# Mutating a minibinder against an HTH marR-type protein

The target is a bacterial HTH marR-type domain-containing protein.

Target sequence: MELTCKWITLANRYYYMYLAKALAPYGINTSQYLFIAVLCREPGITQDKLPERIGINKSNVTRVLAQLEEAGFIRRESNPQDKRTTTVHPTQRAYEAYPHIMKVVAEWDAATTSMFSEEEKQTLQAQLRRLAQSAREYRGQGEARTGGEVEEG

Starting binder sequence: MIDENLSNEEILKRLKEEAREIVENSKDKEEAEKKLSKLSIVLLKNKRFRKFLKEQEKNGDGFDAYAYMYKALKKLK

Backbone model:
């Protein structure tokens, strides 16, 4: 009996192997590309909203934002009275990177789903979206499984 | 280019038309991709367009304007 998480894990590992190679010419690593894409679509989002928006923990957000700022992809504006309202803004360098990121992502998607009919692809996308929403809700229910013994099979 | 009064349906229609025109009027795939990249940057700097993108994600449509334009390019070339 196969668990659905095995195929999600395997597909994601190959996807990130591809991203690492395809994004390297643009000076972007696999921890940064989603930040650039999100920030270009939501310039000025507050830093405290990024962990949930991207799906990674706060310390990783802090580390990646520092890397992006040093590399010239973002700038931050702090409110000295309330640092939770620090806003994150893409630079022109980020905007110029965005279409390259989207092309790389779209090419992988097209290549790896080419055997599906349009109807099959739409169904797959809908079910994956439902799974992602369910996973987010499960985590938001607090204590329900803390992840201690979640092991693939 | 994108008026704040346009509906989401009108924005989508304009995106499809502009992408089609870029692909049809470009001499090769490389030129079409450069033009689509420039369009993407212009659109991302438009507040109404970013609102359109956010609303499309909320409705579960999963639409990404650039991903759509890239798929259209594949169909035509």

All structures and binding effects described here are computed, and none is measured.

## Binder helix 2 and the surface around target Y95

The first step, L44V, gives a better predicted binder. On binder helix 2, L44 rests against target C40, Y95 and Y98. Valine keeps all three and adds target R41, so a shorter, branched side chain may let the helix settle more snugly. The L44V design becomes the parent sequence.

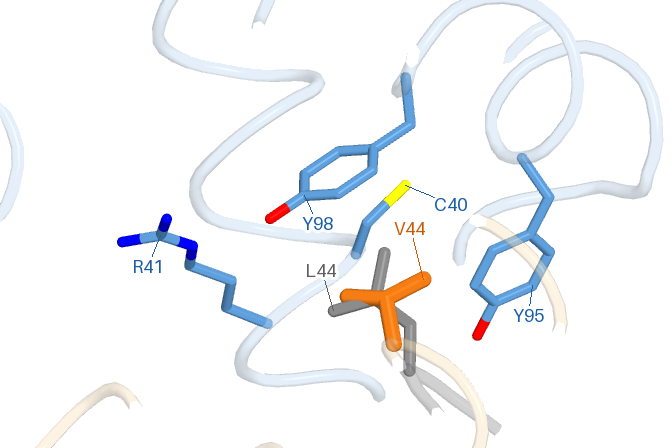
L44V beside target C40, R41, Y95 and Y98, with the old side chain gray, the new one orange and target residues blue. In every panel, a dashed line is a polar contact in that particular model; a bond that most other predictions lack is treated as absent in the text.

With I41L, computed binding goes down sharply. Binder I41, about a turn from V44, lies against the rings of target Y95 and P99, but the leucine variant cannot be placed reliably on the target. Since the two side chains are equal in size and similarly hydrophobic, shape probably matters here. I41 stays.

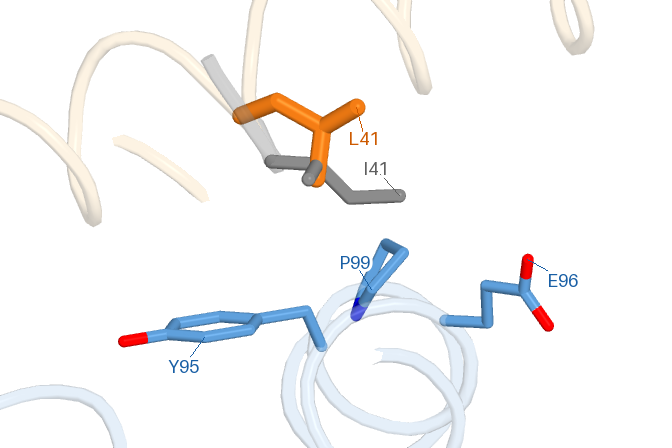
I41L overlaid on the earlier pose, with target Y95, E96 and P99.

V44H/Y66M ranks far worse than the parent sequence and is dropped. V44 sits among target C40, R41, Y95 and Y98, while Y66, on binder helix 4, meets target Y98 and M102. No dependable complex emerges for the variant. A larger, polar histidine may crowd the first site, or methionine may be a poor substitute for a flat ring at the second.

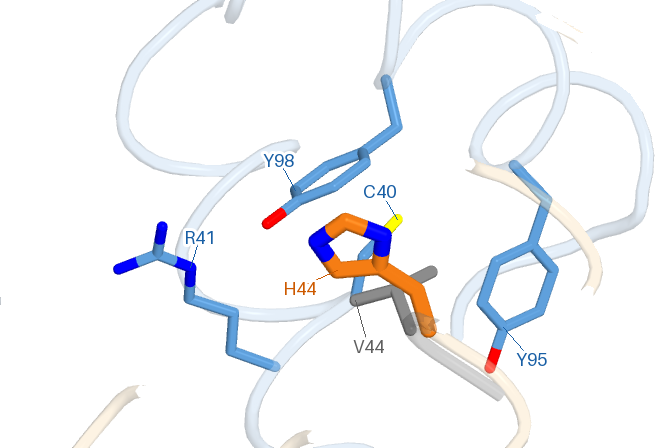
V44H overlaid on the earlier pose, with target C40, R41, Y95 and Y98.

## Binder helix 4 and target K103

The next step, I41S/Y70H, is expected to reduce affinity greatly, and the parent sequence stands. Serine removes most of the nonpolar surface that I41 offers target Y95 and P99. Histidine puts a smaller, more polar ring where Y70, on binder helix 4, leans on target K103. Either could explain why the binding mode becomes uncertain.

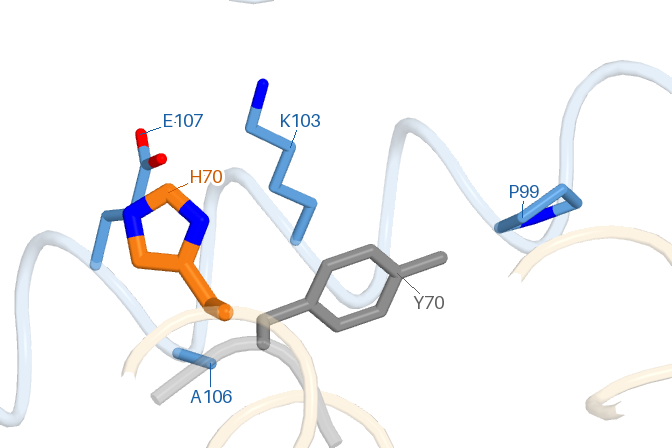
Y70H overlaid on the earlier pose, with target P99, K103, A106 and E107.

Y70Q alone scores far below the parent sequence and is also set aside. Its placement on the target is again unreliable, this time through a single mutation. A tyrosine ring gives the long carbon chain of target K103 a broad face to lie against, which a flexible, polar glutamine presumably cannot supply.

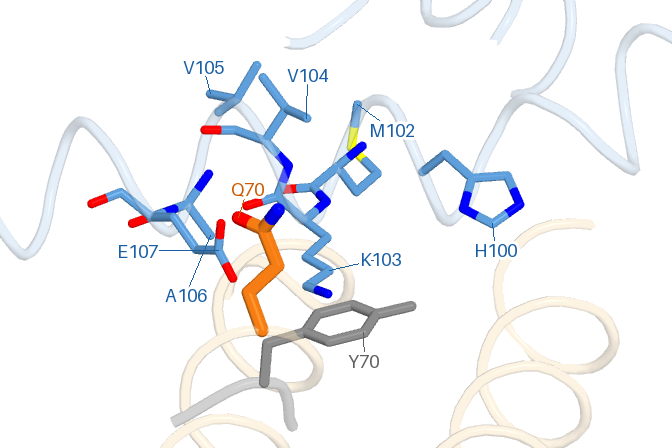
Y70Q overlaid on the earlier pose, with the target stretch around M102, K103, A106 and E107.

## Polar positions on binder helices 2 and 3

Computed binding goes up with S37N/N59K, which becomes the parent sequence. On binder helix 2, N37 touches target P99 just as serine does, and position 59, on helix 3, has no lasting contact with the target as either residue. Elsewhere, binder Y66 gains a hydrogen bond to target Y98. A subtle adjustment of the fit is possible, but the contacts do not show which mutation helps.

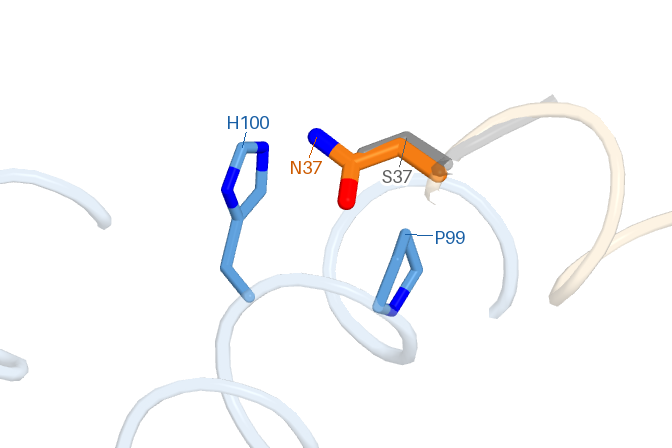
S37N with target P99 and H100.

E33K yields a much poorer predicted binder. E33, on binder helix 2, lies alongside target K103 and forms a salt bridge with it. Lysine still touches K103, but now two positive charges sit together. Trading attraction for repulsion is the likely cause, and E33 is kept.

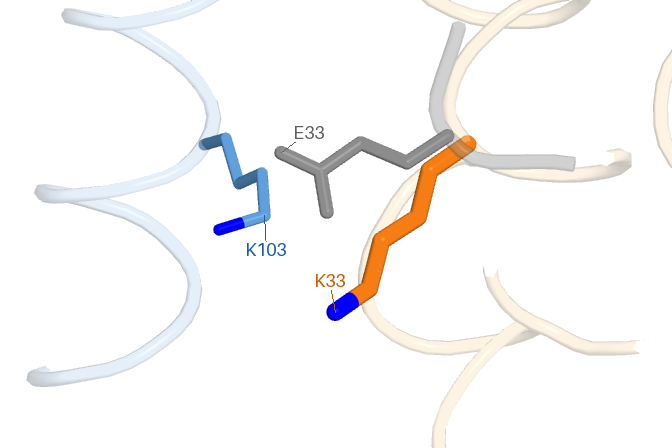
E33K with target K103.

K45L ranks worse, so the parent sequence keeps its lysine. K45 does two jobs on binder helix 2, lying against target Y95 and hydrogen bonding to target Q92. Leucine preserves the Y95 contact but has no polar tip, which suggests that the bond to Q92 is worth having.

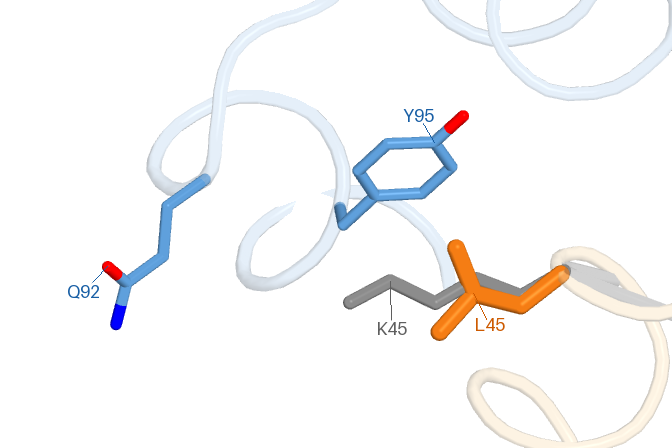
K45L with target Q92 and Y95.

S40Q/E57D is expected to reduce affinity and is not carried forward. Binder position 40 touches target P99 with either side chain. On helix 3, the backbone hydrogen bond from E57 to target R129 gives way to a salt bridge from D57. The binder also shifts: its Y66 loses both the hydrogen bond and the packing with target Y98 while picking up target K103 and A106, and its Y70 leaves K103. The new salt bridge apparently does not make up for this rearrangement.

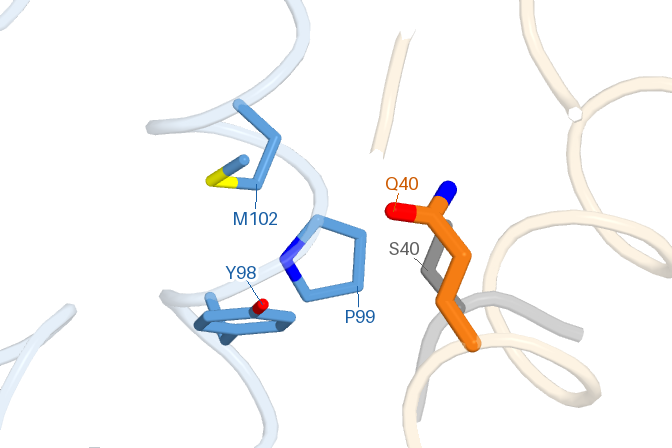
S40Q with target Y98, P99 and M102.

## Binder helix 4, the preceding loop and their neighbors

G60K/Y70F scores far below the parent sequence, which stays unchanged. G60, in a binder loop, only grazes target R129, and Y70 rests on target K103. The variant has no convincing docked arrangement. Lysine could restrict the loop or bring positive charge near R129, while phenylalanine removes the tyrosine hydroxyl. This step cannot separate those effects.

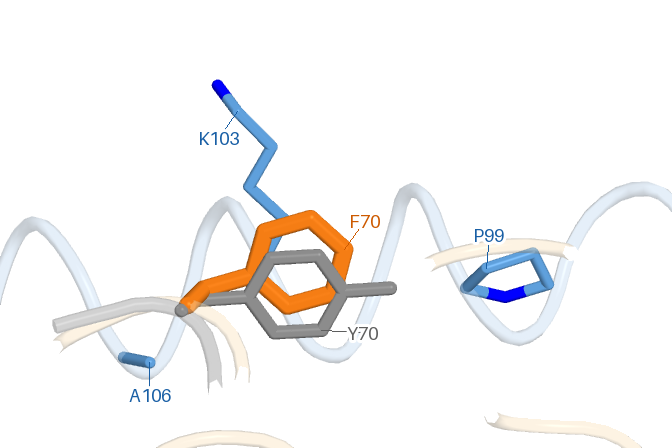
Y70F overlaid on the earlier pose, with target P99, K103 and A106.

A67D/Y70W is a poorer predicted binder and is discarded. On binder helix 4, tryptophan maintains the contact with target K103, as a broad aromatic face might. However, D67 loses the faint touch that alanine makes with target A106, and binder S40 comes away from target P99. Either the added bulk or the new charge may disturb the fit.

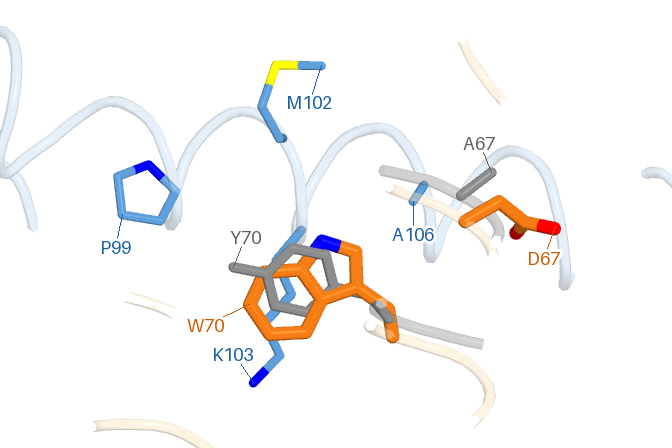
A67D/Y70W with target P99, M102, K103 and A106.

Computed binding goes down with E33D/G62Y, and neither mutation is retained. The shorter D33 keeps the salt bridge to target K103 but no longer packs along its side chain. In the binder loop, G62 just brushes target Q125, whereas Y62 reaches target R41. Meanwhile, binder S40 loses target P99, and binder Y66 exchanges its packing and hydrogen bond with target Y98 for a contact with K103. Those losses seem to outweigh the additions.

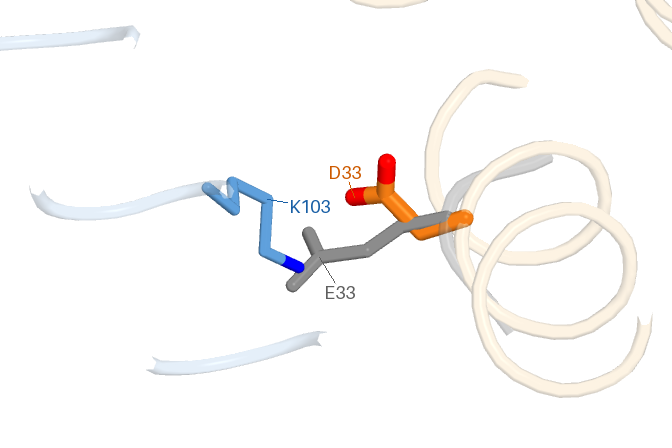
E33D with target K103.

K45R/Y70F ranks far worse, leaving the parent sequence in place. Arginine keeps the charge of binder K45 but brings a wider tip to target Q92 and Y95, and phenylalanine again removes the hydroxyl from the ring beside target K103. The complex cannot be modelled with any certainty. Y70F is shared with the earlier G60K pair, making it a suspect, although it is never tested alone and the parent's contacts show no role for that hydroxyl.

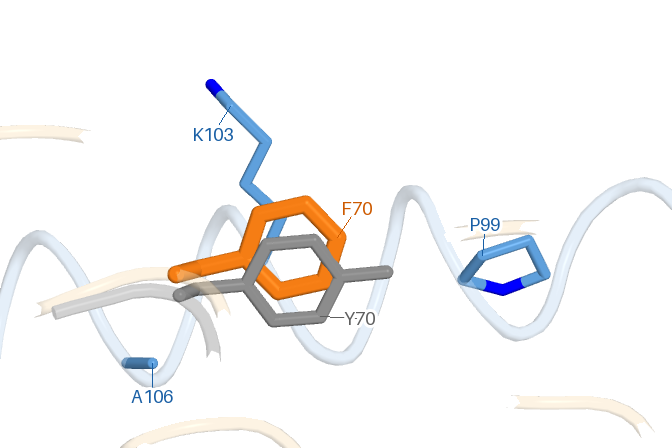
Y70F overlaid on the earlier pose, with target P99, K103 and A106.

V44L/Y66L is expected to reduce affinity substantially and is rejected. Restoring leucine at binder position 44 gives up the contact with target R41, undoing the first step. L66 still touches target Y98 but loses the hydrogen bond to it and no longer reaches target M102. Binder S40 and Y70 also part from target P99 and K103, respectively. Both mutations plausibly contribute to this thinner interface.

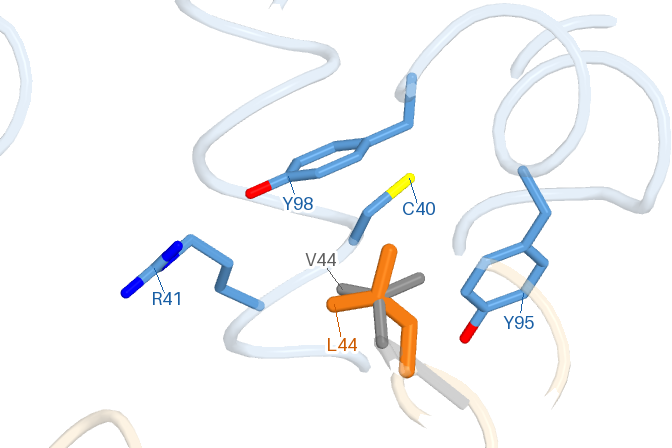
V44L with target C40, R41, Y95 and Y98.

Y66F/K71N scores above the parent sequence and replaces it. F66 cannot hydrogen bond to target Y98, yet its ring stays against both Y98 and M102. Further along binder helix 4, position 71 swaps a marginal contact with target E118 for equally light ones with target A106 and A110, and binder Y70 gains target M102. Credit cannot be assigned to one mutation, but position 66 appears to need its ring more than its hydroxyl.

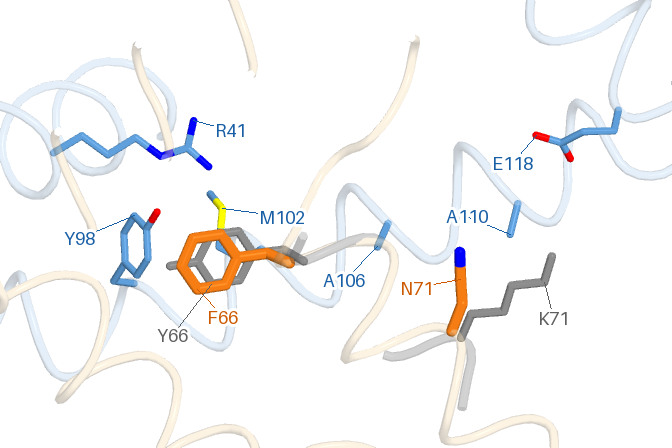
Y66F/K71N with target R41, Y98, M102, A106, A110 and E118.

## Binder helix 2 and the N-terminal region

S7T/S40V ranks about level with the parent sequence and is not adopted. Position 7, in a binder loop, makes no persistent target contact before or after. V40 keeps target P99 and adds target Y98, and binder Y70 gains a hydrogen bond to the backbone of P99. These extra contacts bring no clear predicted benefit.

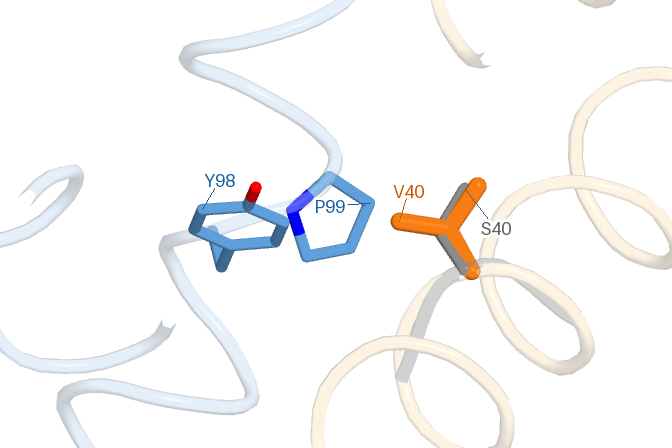
S40V with target Y98 and P99.

K13E leaves computed binding essentially unchanged, and the parent sequence is kept. Neither lysine nor glutamate at this position on binder helix 1 engages the target steadily. That probably explains why reversing a charge matters so little here and so much at binder position 33.

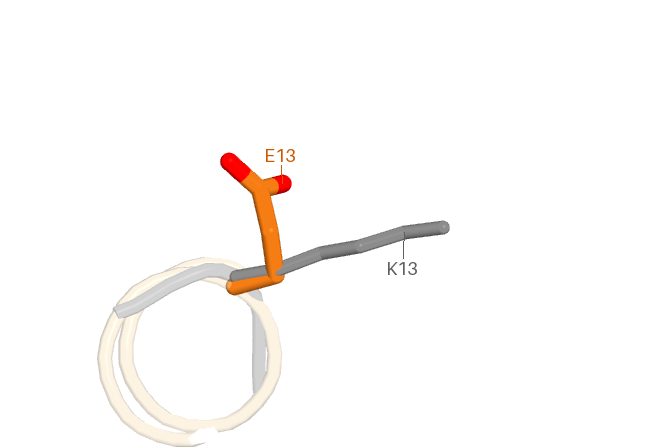
K13E, with no target residue near enough to be drawn.

## What this target wants from a binder

The best design overall carries S37N/L44V/N59K/Y66F/K71N. It is a far better predicted binder than the starting sequence, and its interface is modelled with confidence.

Final binder sequence: MIDENLSNEEILKRLKEEAREIVENSKDKEEAEKKLNKLSIVLVKNKRFRKFLKEQEKKGDGFDAFAYMYNALKKLK

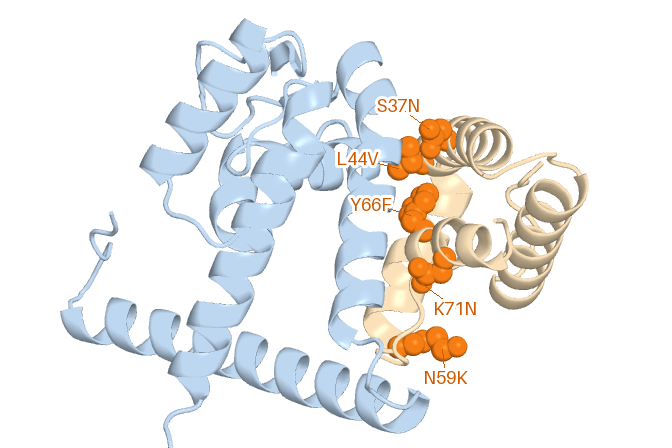
The whole final complex, with the target pale blue, the binder pale orange and side chains that differ from the start as orange spheres.

The predictions favor closely fitted nonpolar side chains on binder helix 2: isoleucine at 41 against target Y95 and P99, and a compact valine at 44 among target C40, R41, Y95 and Y98. On helix 4 they favor aromatic rings, with phenylalanine at 66 against target Y98 and M102, and tyrosine at 70 against target M102 and K103.

Around this core, the predictions favor glutamate at binder position 33 to pair with target K103, and lysine at 45 to reach target Q92 while covering Y95. Binder N37 and S40 border target P99, with valine apparently tolerated at 40. On helix 3, binder R50 contacts target R41 and P43, L53 rests against R41, and E57 forms a salt bridge to R41 and a backbone hydrogen bond with target R129. R50 and L53 are never varied, so their importance is untested.

The clearest things to avoid, by these predictions, are positive charge at binder position 33, leucine at 41 or 45, and glutamine at 70. Every other replacement of Y70 also ranks worse, as do the nonaromatic residues tried at 66, though always alongside a second mutation. New contacts deserve caution when they come at the expense of those with target Y98, P99 and K103.